This site asks a small protein to solve two chemical problems at once. The target presents greasy and aromatic side chains that favor close hydrophobic packing, but sets among them charged and polar groups that need suitable partners of their own. A binder must cover the first kind without stranding the second.

The target is a Sce7725 family protein from the Bacillota, and the sequence shown may be only one domain of it. The binder is a 74-residue minibinder.

Target sequence: MYYPILRGRQNELLAIKELLNKSLLSDSIIPIIEPVKLSPTLVNTLEAFSEAKRNLALILNPKVGSMLVDIRNPKNAKYKDRLKAIIEENNVLNGIIIDSSTFDHVEKMRENGIDDADIITLCTNPDTIKYFNDSFDSNSSVKTVVPYASAFRKIRNNRILLEDKFNKKPRNQDYIDDPDEFFSNDHIYYKDDGYIGFSDYSIIGEEYSETGFAPYAVAIHIVYFDNDKELRVHHFVSKDNDDISDPANKFYQAVKQLVEWNKAQQLDTLAIQTFEKICAEQSYPGLGVVKKLSLMHHFELVGRYLDGKI

Starting binder sequence: MREKRIKIKAEDGSILDGTGFYDEENEYYYTAILILILPSGRELWIDTANPDSDEELMEFMERAIEKAKEEYGE

Predicted complex (target, then binder):
């Protein structure tokens, strides 16, 4: 079972929604959404998963963005009401980032009839392990996302392996020196290592930034399986990176490399087919759509592996 | 849904220029391509934006102008 962590940015939500609607999201993939804001796109995506009877996890106490403020804003009342109804659906795991408030939150959930089996926790700070232990005993069915580090060895039951697999560079041109690198083998070894699933931040990475300017270079990050079924990532980087001008041409320089590289790789996910169509049309979809397509490709490809098709 | 042209001028003369998509059924924007044009004429691509209203676009634009001053001294 693969549990990718998303911040619920618009293009991340649209990525999983399109895969769901096209029956390209494996049942072995359960997205974990730490929502950065309350938005129509978030609510529509969650409703699509509920209508399809597909599992996902929603973090109820997100640590980044404005979500908790947005819920209290009266202008959002109709989206808040729809969100409340969605959270009560049996396909939604109730997500909690472990902190000093966890005990009170979990006790309230139990009072409202939420089973520990329908709770998923993120326990990523060693100093918060005590709050996890205060809230859940060794007989609990709660799922817990933990880093691969010795500090977390005490958490042994129903644990999901978390590691940020994406080596985020300060600038997109910095990928030119290491255009192809190891990404992950957790999908092979997580069971032998005593985990019930594995988790990462896909090709976005753990570091959250509210908004940034596009770099001088355009980069496209495509995962693929090597001959040993380990995931690698290939970085396709624009060539004319000395100024900020002409983003469409920079994208075209990068996507042409992807299309040429794929003649040998023969990747045929929906996202790769879409990149090839965009390249042939010489169009530019924007950097958000590039991220959307790269996420779609990753999840479709890993889903095929988990389903025994690769 | 329909394509929506975005062009907003700030008090300092900066322009937020681009294209989004408007979902009329759900009354929100999907952003696609945004460029911040500073008074100097410098064009800065926006990596990501997720505003749900014109008010949030204005707040986003103000933060982007402040970030540009920090990074480029403008």
């Amino acid at each position: 079972m693969y549990y990718p962590i998303l911040r619920g940015r618009q293009n991340e939500l649209l990525a999983i929604k399109e895969l769901l609607n096209k029956s390209l999201l494996s049942d072995s993939i359960i997205p974990i959404i730490e929502p950065v804001k309350l938005s129509p796109t978030l609510v529509n995506t969650l409703e699509a998963f509920s209508e399809a009877k597909r599992n996902l996890a929603l973090i109820l106490n997100p640590k980044v963005g404005s979500m908790l403020v947005d819920i209290r804003n009266p202008k959002n009342a109709k989206y808040k009401d729809r969100l409340k109804a969605i959270i009560e659906e049996n396909n939604v795991l109730n997500g909690i980032i472990i902190d000093s408030s966890t005990f009170d939150h979990v006790e309230k959930m139990r009072e409202n009839g939420i089973d520990d089996a329908d709770i998923i926790t993120l326990c990523t700070n060693p100093d918060t392990i005590k709050y996890f232990n205060d809230s859940f005993d060794s007989n609990s069915s709660v799922k817990t996302v933990v880093p691969y580090a010795s500090a977390f060895r005490k958490i042994r039951n129903n644990r999901i392996l978390l590691e940020d697999k994406f080596n985020k560079k300060p600038r997109n041109q910095d990928y030119i020196d290491d255009p192809d690198e190891f990404f992950s083998n957790d999908h092979i070894y997580y069971k032998d290592d005593g985990y019930i699933g594995f988790s990462d931040y896909s090709i976005i990475g753990e570091e959250y930034s509210e908004t940034g300017f596009a770099p001088y270079a355009v980069a496209i990050h495509i995962v693929y399986f090597d001959n040993d079924k380990e995931l690698r990532v290939h970085h396709f980087v624009s060539k004319d990176n000395d100024d900020i001008s002409d983003p469409a041409n920079k994208f075209y320089q990068a996507v042409k490399q992807l299309v040429e590289w794929n003649k040998a790789q023969q990747l045929d996910t929906l996202a790769i087919q879409t990149f090839e169509k965009i390249c042939a049309e010489q169009s530019y979809p924007g950097l958000g759509v590039v991220k959307k397509l790269s996420l779609m490709h990753h999840f479709e490809l890993v889903g095929r592996y988990l389903d025994g098709k690769i | 849904m329909r394509e929506k042209r975005i062009k907003i001028k700030a008090e300092d003369g900066s322009i937020l220029d681009g294209t989004g998509f408007y979902d009329e059924e759900n009354e929100y924007y999907y952003t696609a391509i945004l460029i911040l044009i500073l008074p100097s004429g410098r064009e800065l691509w926006i990596d990501t934006a997720n505003p749900d209203s014109d008010e949030e676009l204005m707040e986003f634009m103000e933060r982007a102008i402040e970030k540009a001053k920090e990074e480029y001294g403008e």

No laboratory measurement stands behind these notes: a structure prediction model supplies the complexes, and its own rating of each interface decides every effect described.

In the starting model, the binder's strand 3 runs past target helix residues Q10, L14 and P40. Strand 4 and the loop after it reach F213 and A214, which lie in a target loop. The binder's first helix covers F213 from another side, and acidic residues D52 and E56 face the target's K37.

In each trial, mutations are made in the best design so far, called the reference. If a variant is predicted to bind better, it becomes the new reference; otherwise the reference stays as it is.

## Trial 1: D52→S

As for D52→S, the binder is predicted to end up binding worse, so the reference is unchanged. D52 sits in the loop between strand 4 and helix 1, where it forms a salt bridge with the target's K37. The model does not place S52 with any confidence, so its new contacts cannot be read. A likely reason for the loss is charge: serine is polar but neutral, and cannot replace the salt bridge to a lysine.

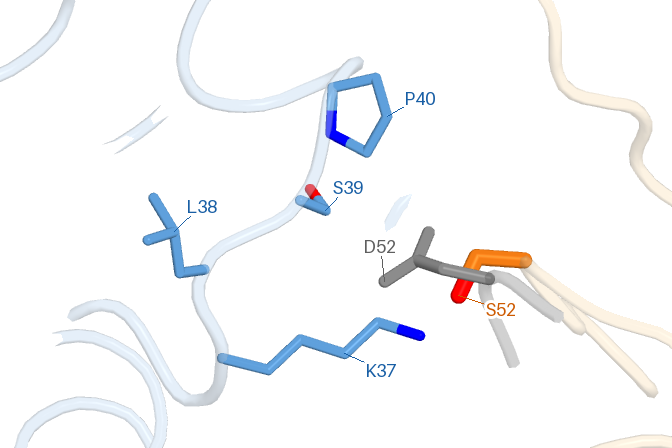
Close-up of D52→S with the target's K37, L38, S39 and P40; the old side chain is gray, the new one orange and the target's residues blue. Only one of the repeated predictions is pictured each time, with dashes for its possible hydrogen bonds; only those that persist from model to model count as bonds in the text.

## Trial 2: D52→L with F60→S

Set against the reference, the double variant D52→L, F60→S is likely the worse binder, and neither mutation is kept. D52 again gives up its salt bridge with K37, this time to a greasy side chain. F60, on helix 1, packs against the target's T211 before the change. Neither new residue is placed confidently. Losing the negative charge opposite K37 probably hurts here too, but F60→S removes an aromatic ring at the same time, and the trial cannot divide the blame.

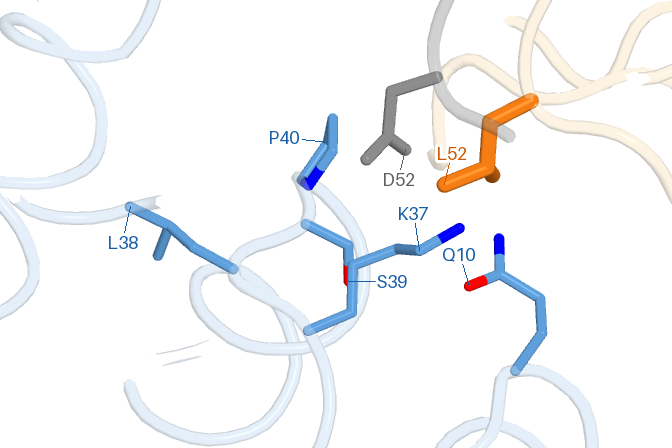
Close-up of D52→L with the target's Q10, K37, L38, S39 and P40.

## Trial 3: I46→L

I46→L may render the binder more potent at binding the target than the reference, so L46 is carried forward. Position 46 lies in the loop just after strand 4, and its side chain packs on the target's F213 both before and after. Elsewhere, Y28 gains packing on L14, while T31 loses a backbone H-bond to Q10, and F60 and A64 lose their contacts with T211 and F213. The contacts therefore don't account for the gain. Leucine and isoleucine are equally greasy and differ only in shape, so a slightly better fit against F213 is a guess at most.

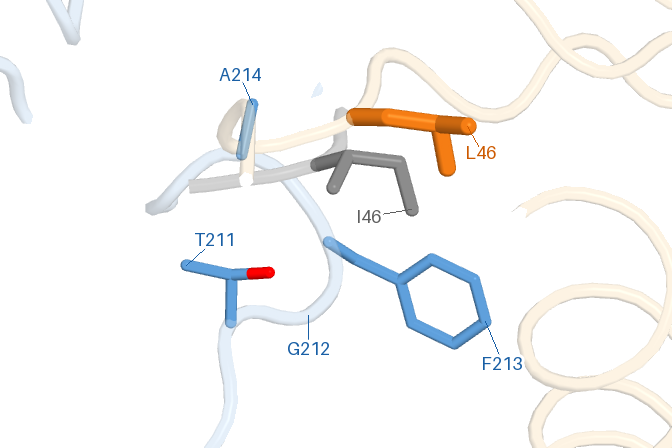
Close-up of I46→L with the target's T211, G212, F213 and A214.

## Trial 4: D52→T

Benchmarked against the reference, the D52→T variant is predicted to rank far lower, and D52 stays. In the current reference, D52 does more than pair with K37: it also H-bonds to the target's Q10 and T41 and packs on P40. T52 has no reliable modelled position. Threonine can still form H-bonds, so the missing negative charge is again the likeliest cause, in line with the serine and leucine trials.

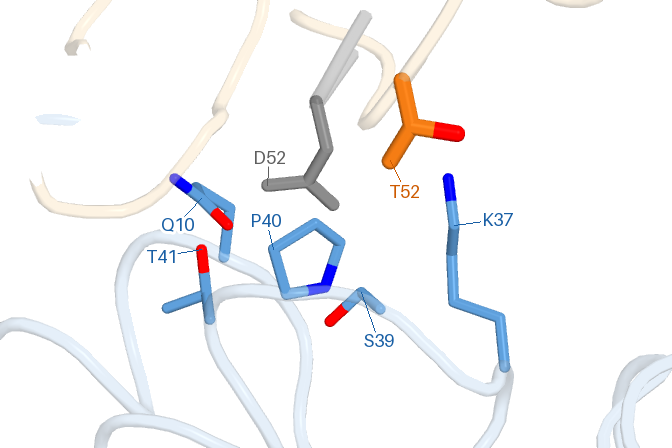
Close-up of D52→T with the target's Q10, K37, S39, P40 and T41.

## Trial 5: F21→Y with A64→M

For the F21→Y, A64→M variant, the predicted binding affinity improves, and both mutations are carried forward. F21, on strand 2, has no lasting contact with the target, and neither does Y21. A64, on helix 1, only grazes F213, whereas M64 packs on both G212 and F213. F60 also regains its packing on T211. The longer, flexible, greasy methionine plausibly covers F213 better than alanine's single methyl group, although this trial alone doesn't separate the two mutations.

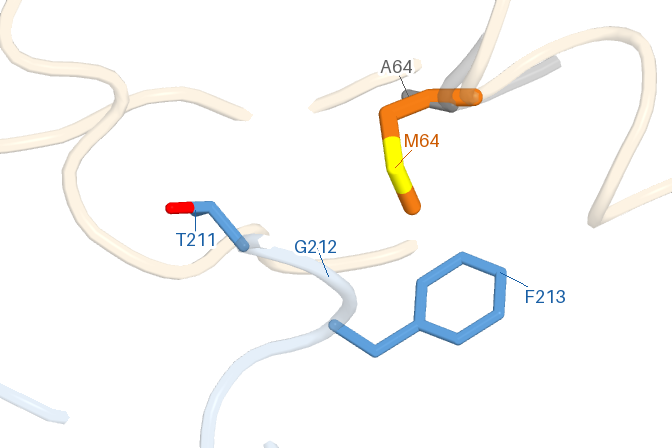
Close-up of A64→M with the target's T211, G212 and F213.

## Trial 6: D12→N with A32→V

D12→N with A32→V is a probable improvement on the target, by the model's reckoning, and both join the reference. Residue 12 lies in a loop and has no steady target contact in either form. A32 is on strand 3, where it makes only slight contact with the target's Y284, P285 and G286. V32 packs properly on Y284 and P285. The inference is that valine's extra bulk fills space alanine leaves open, though D12→N came along with it and its share is unknown.

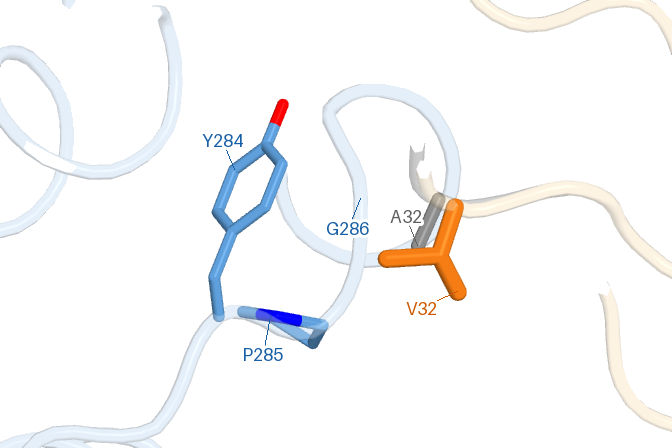
Close-up of A32→V with the target's Y284, P285 and G286.

## Trial 7: L44→A with L46→F

As for L44→A with L46→F, the binder is predicted to end up binding far worse, and both leucines stay. L44, on strand 4, packs on the target's F213 and I244; A44 keeps F213 but loses I244. At position 46, phenylalanine still packs on F213, as leucine does. Other contacts shift as well: V32 loses Y284, Y30 loses V289, and Y28 trades L14 for P40. Cutting leucine down to alanine probably costs greasy surface, but the bulkier ring at position 46 may do harm too, and nothing here isolates either.

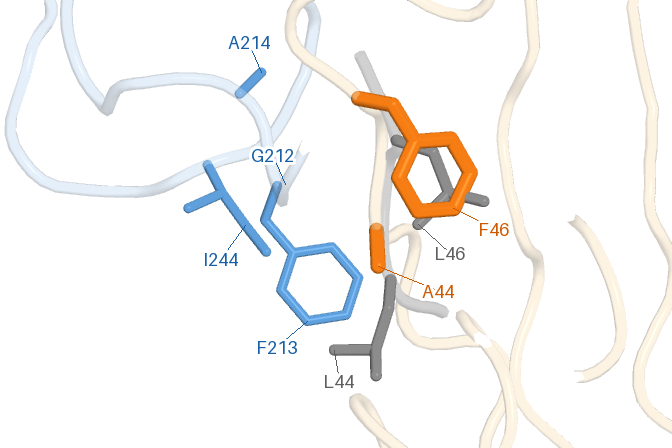
Close-up of L46→F and L44→A with the target's G212, F213, A214 and I244.

## Trial 8: M64→V with E71→I

Set against the reference, the M64→V, E71→I variant is likely the worse binder, so M64 and E71 remain. Both positions are on helix 1. M64 packs on G212 and F213, while the shorter V64 reaches only G212. Residue 71 packs on F213 as either glutamate or isoleucine. D47 also loses its packing on T211, and Y72 its packing on F213. Valine's shorter side chain may explain part of the loss, but the change at 71 cannot be ruled out.

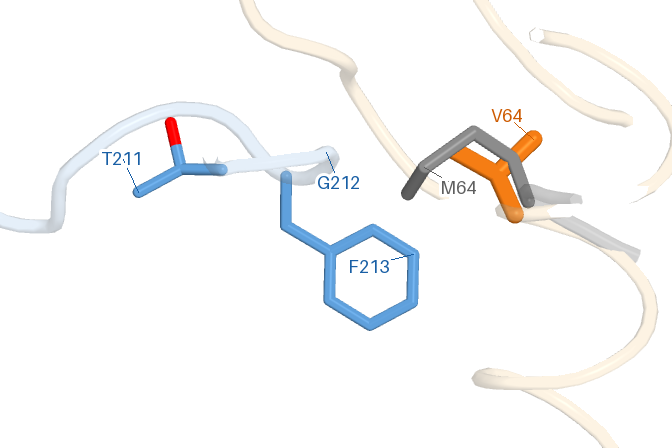
Close-up of M64→V with the target's T211, G212 and F213.

## Trial 9: W45→T

W45→T may render the binder about as potent as the reference at binding the target; with no predicted gain, W45 is retained. W45, on strand 4, shares a backbone-to-backbone H-bond with the target's A214 and packs on I244, S245, D246 and P247. T45 keeps that H-bond, packs on A214, I244 and P247, and adds a side-chain H-bond to the backbone of I244. That new H-bond may offset the lost aromatic surface, which would fit a near-even result.

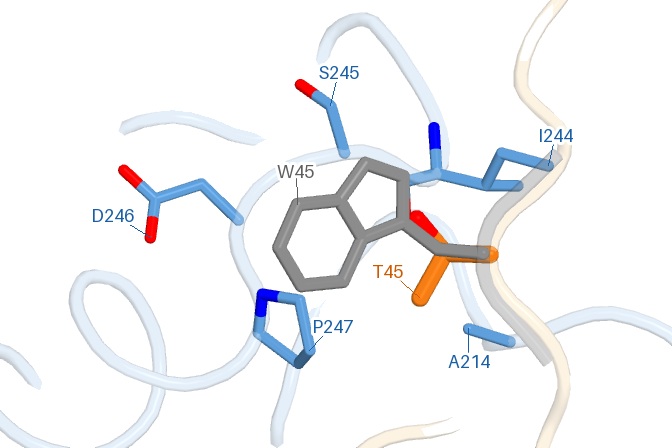
Close-up of W45→T with the target's A214, I244, S245, D246 and P247.

## Trial 10: Y30→E

Benchmarked against the reference, the Y30→E variant is predicted to rank higher, and E30 is carried forward. This strand 3 residue packs on the target's V289 both as tyrosine and as glutamate. Away from the mutation, E27 gains packing on P40, and T48 gains a backbone H-bond to T211. Swapping an aromatic ring for a charged side chain is a large chemical change, yet the direct contact hardly registers it, so the contacts leave the improvement unexplained.

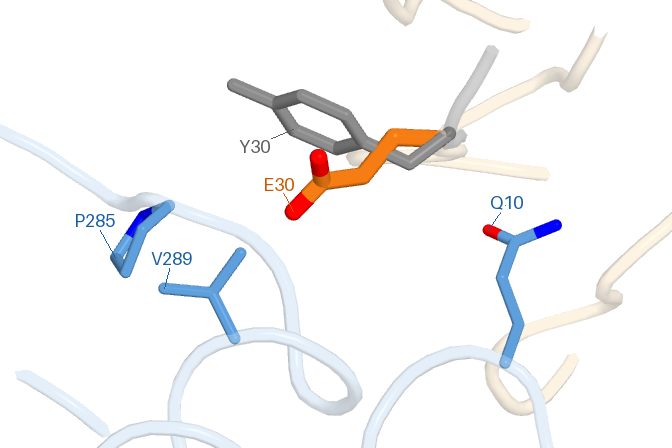
Close-up of Y30→E with the target's Q10, P285 and V289.

## Trial 11: Y29→L

For the Y29→L variant, the predicted binding affinity improves, and L29 enters the reference. Position 29 is on strand 3 and touches the target through its backbone, which H-bonds to Q10 before and after. Around it, E30 now packs on L14, P51 gains a backbone H-bond to Q10, and D52 an H-bond to T41; T48 loses its H-bond to the backbone of G288, and F60 its packing on T211. Because the backbone makes the direct contact, the side chain can probably change without breaking it. That explains why the mutation is tolerated, not why it helps.

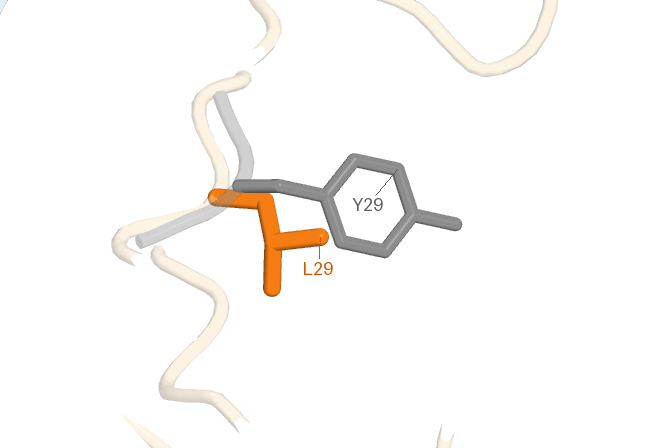
Close-up of Y29→L, with no target residue close enough to be drawn.

## Trial 12: V32→M

V32→M is a probable impairment on the target, as modelled, so V32 stays. Valine packs on Y284 and P285; methionine gives up both and packs on G286 instead. On helix 1, R63 also loses its salt bridge with the target's E210 and its H-bond to the backbone of T211, though F60 regains T211. Methionine is just as greasy but longer, so size rather than polarity looks like the problem.

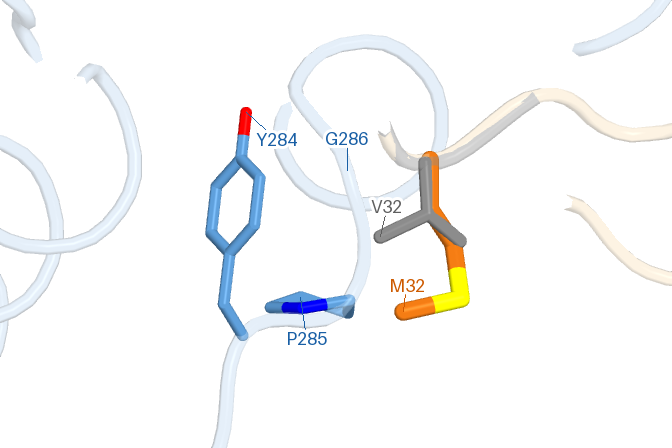
Close-up of V32→M with the target's Y284, P285 and G286.

## Trial 13: W45→K

As for W45→K, the binder is predicted to end up binding far worse, and tryptophan holds its place. K45 keeps the backbone-to-backbone H-bond with A214, but its side chain packs only on P247, losing I244, S245 and D246. The shared backbone bond is evidently not enough by itself. Since neutral threonine roughly matches tryptophan here, lysine's positive charge is a plausible culprit.

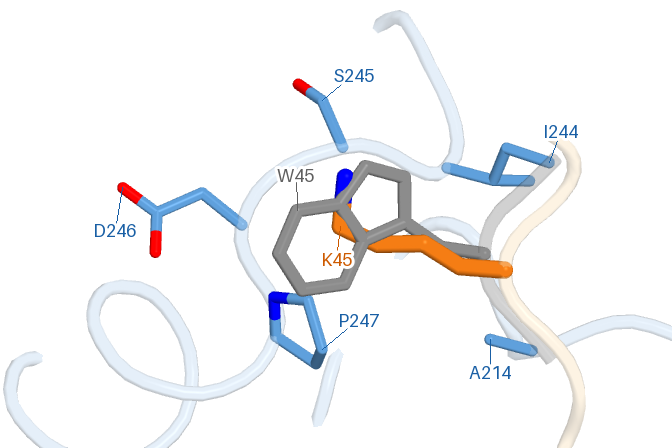
Close-up of W45→K with the target's A214, I244, S245, D246 and P247.

## Trial 14: V32→I with E56→L

Set against the reference, the V32→I, E56→L variant is likely a far worse binder, and neither mutation is kept. I32 packs on Y284 and P285 as valine does, and adds G286. E56, on helix 1, packs on K37 and forms a salt bridge with it; L56 has no steady target contact. The lost charge pair is the more obvious suspect, but the two mutations were never separated.

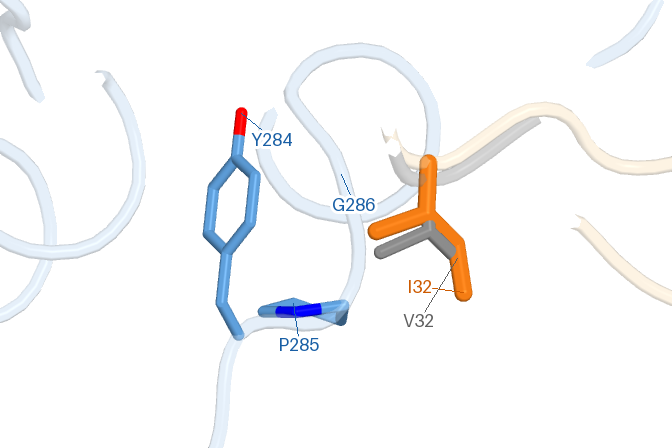
Close-up of V32→I with the target's Y284, P285 and G286.

## Trial 15: M64→A

M64→A may render the binder much less potent at binding the target than the reference, according to the model, so M64 remains. Methionine's packing on G212 and F213 shrinks to a faint touch on F213. D52 also loses its packing on P40, and R63 its H-bond to the backbone of T211. With only one mutation in play, the loss of greasy bulk beside F213 is a reasonable explanation.

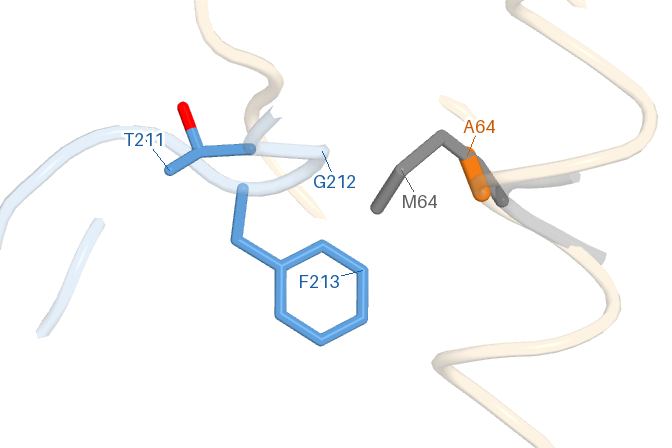
Close-up of M64→A with the target's T211, G212 and F213.

## Trial 16: E55→L

Benchmarked against the reference, the E55→L variant is predicted to rank level, and E55 is kept. This helix 1 residue makes only marginal contact with the target's K75, in either form. Other contacts come and go: E25 gains a salt bridge with K17, while E30 loses L14 and D47 loses T211. With so little contact at stake, the charge at position 55 probably matters little.

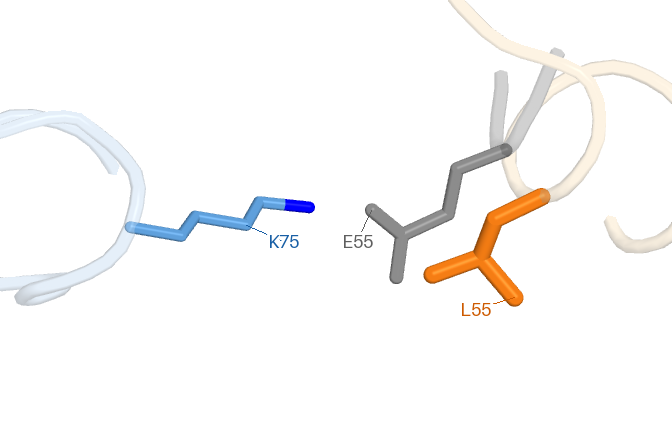
Close-up of E55→L with the target's K75.

## The final design

The best design overall is the reference set in trial 11. It carries I46→L, F21→Y, A64→M, D12→N, A32→V, Y30→E and Y29→L, and is predicted to bind far better than the starting binder.

Final binder sequence: MREKRIKIKAENGSILDGTGYYDEENEYLETVILILILPSGRELWLDTANPDSDEELMEFMERMIEKAKEEYGE

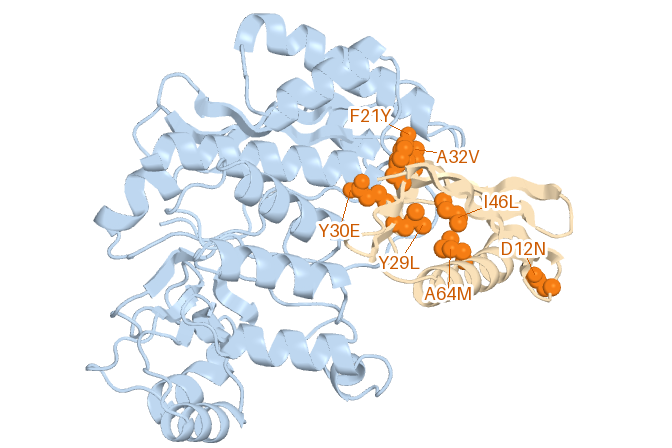
The whole final complex, with the target pale blue, the binder pale orange, and the side chains that differ from the start shown as orange spheres.

## What this target wants from a binder

The predictions favor an acidic residue at position 52, facing the target's K37. Serine and threonine each lose there on their own, and leucine loses alongside a second mutation. E56 meets the same lysine and is probably worth keeping, though it was only tested together with V32→I.

Around F213, they favor greasy side chains of the right size. Methionine at 64 has the clearest support, since alanine alone is far worse; valine also loses, but in company. Leucine at 46 is preferred to isoleucine. L44 looks useful, although it was changed only together with position 46.

Against Y284 and P285, valine at 32 suits the site: methionine does worse, alanine was replaced in a winning pair, and isoleucine remains unresolved. At 45, tryptophan and threonine are predicted to be about equal, while lysine is best avoided. On strand 3, leucine at 29 and glutamate at 30 are both favored over tyrosine, for reasons the contacts don't reveal. Position 55 appears free to vary.

What to avoid, then, is removing negative charge opposite K37, trimming the greasy cover over F213, or placing a positive charge at position 45.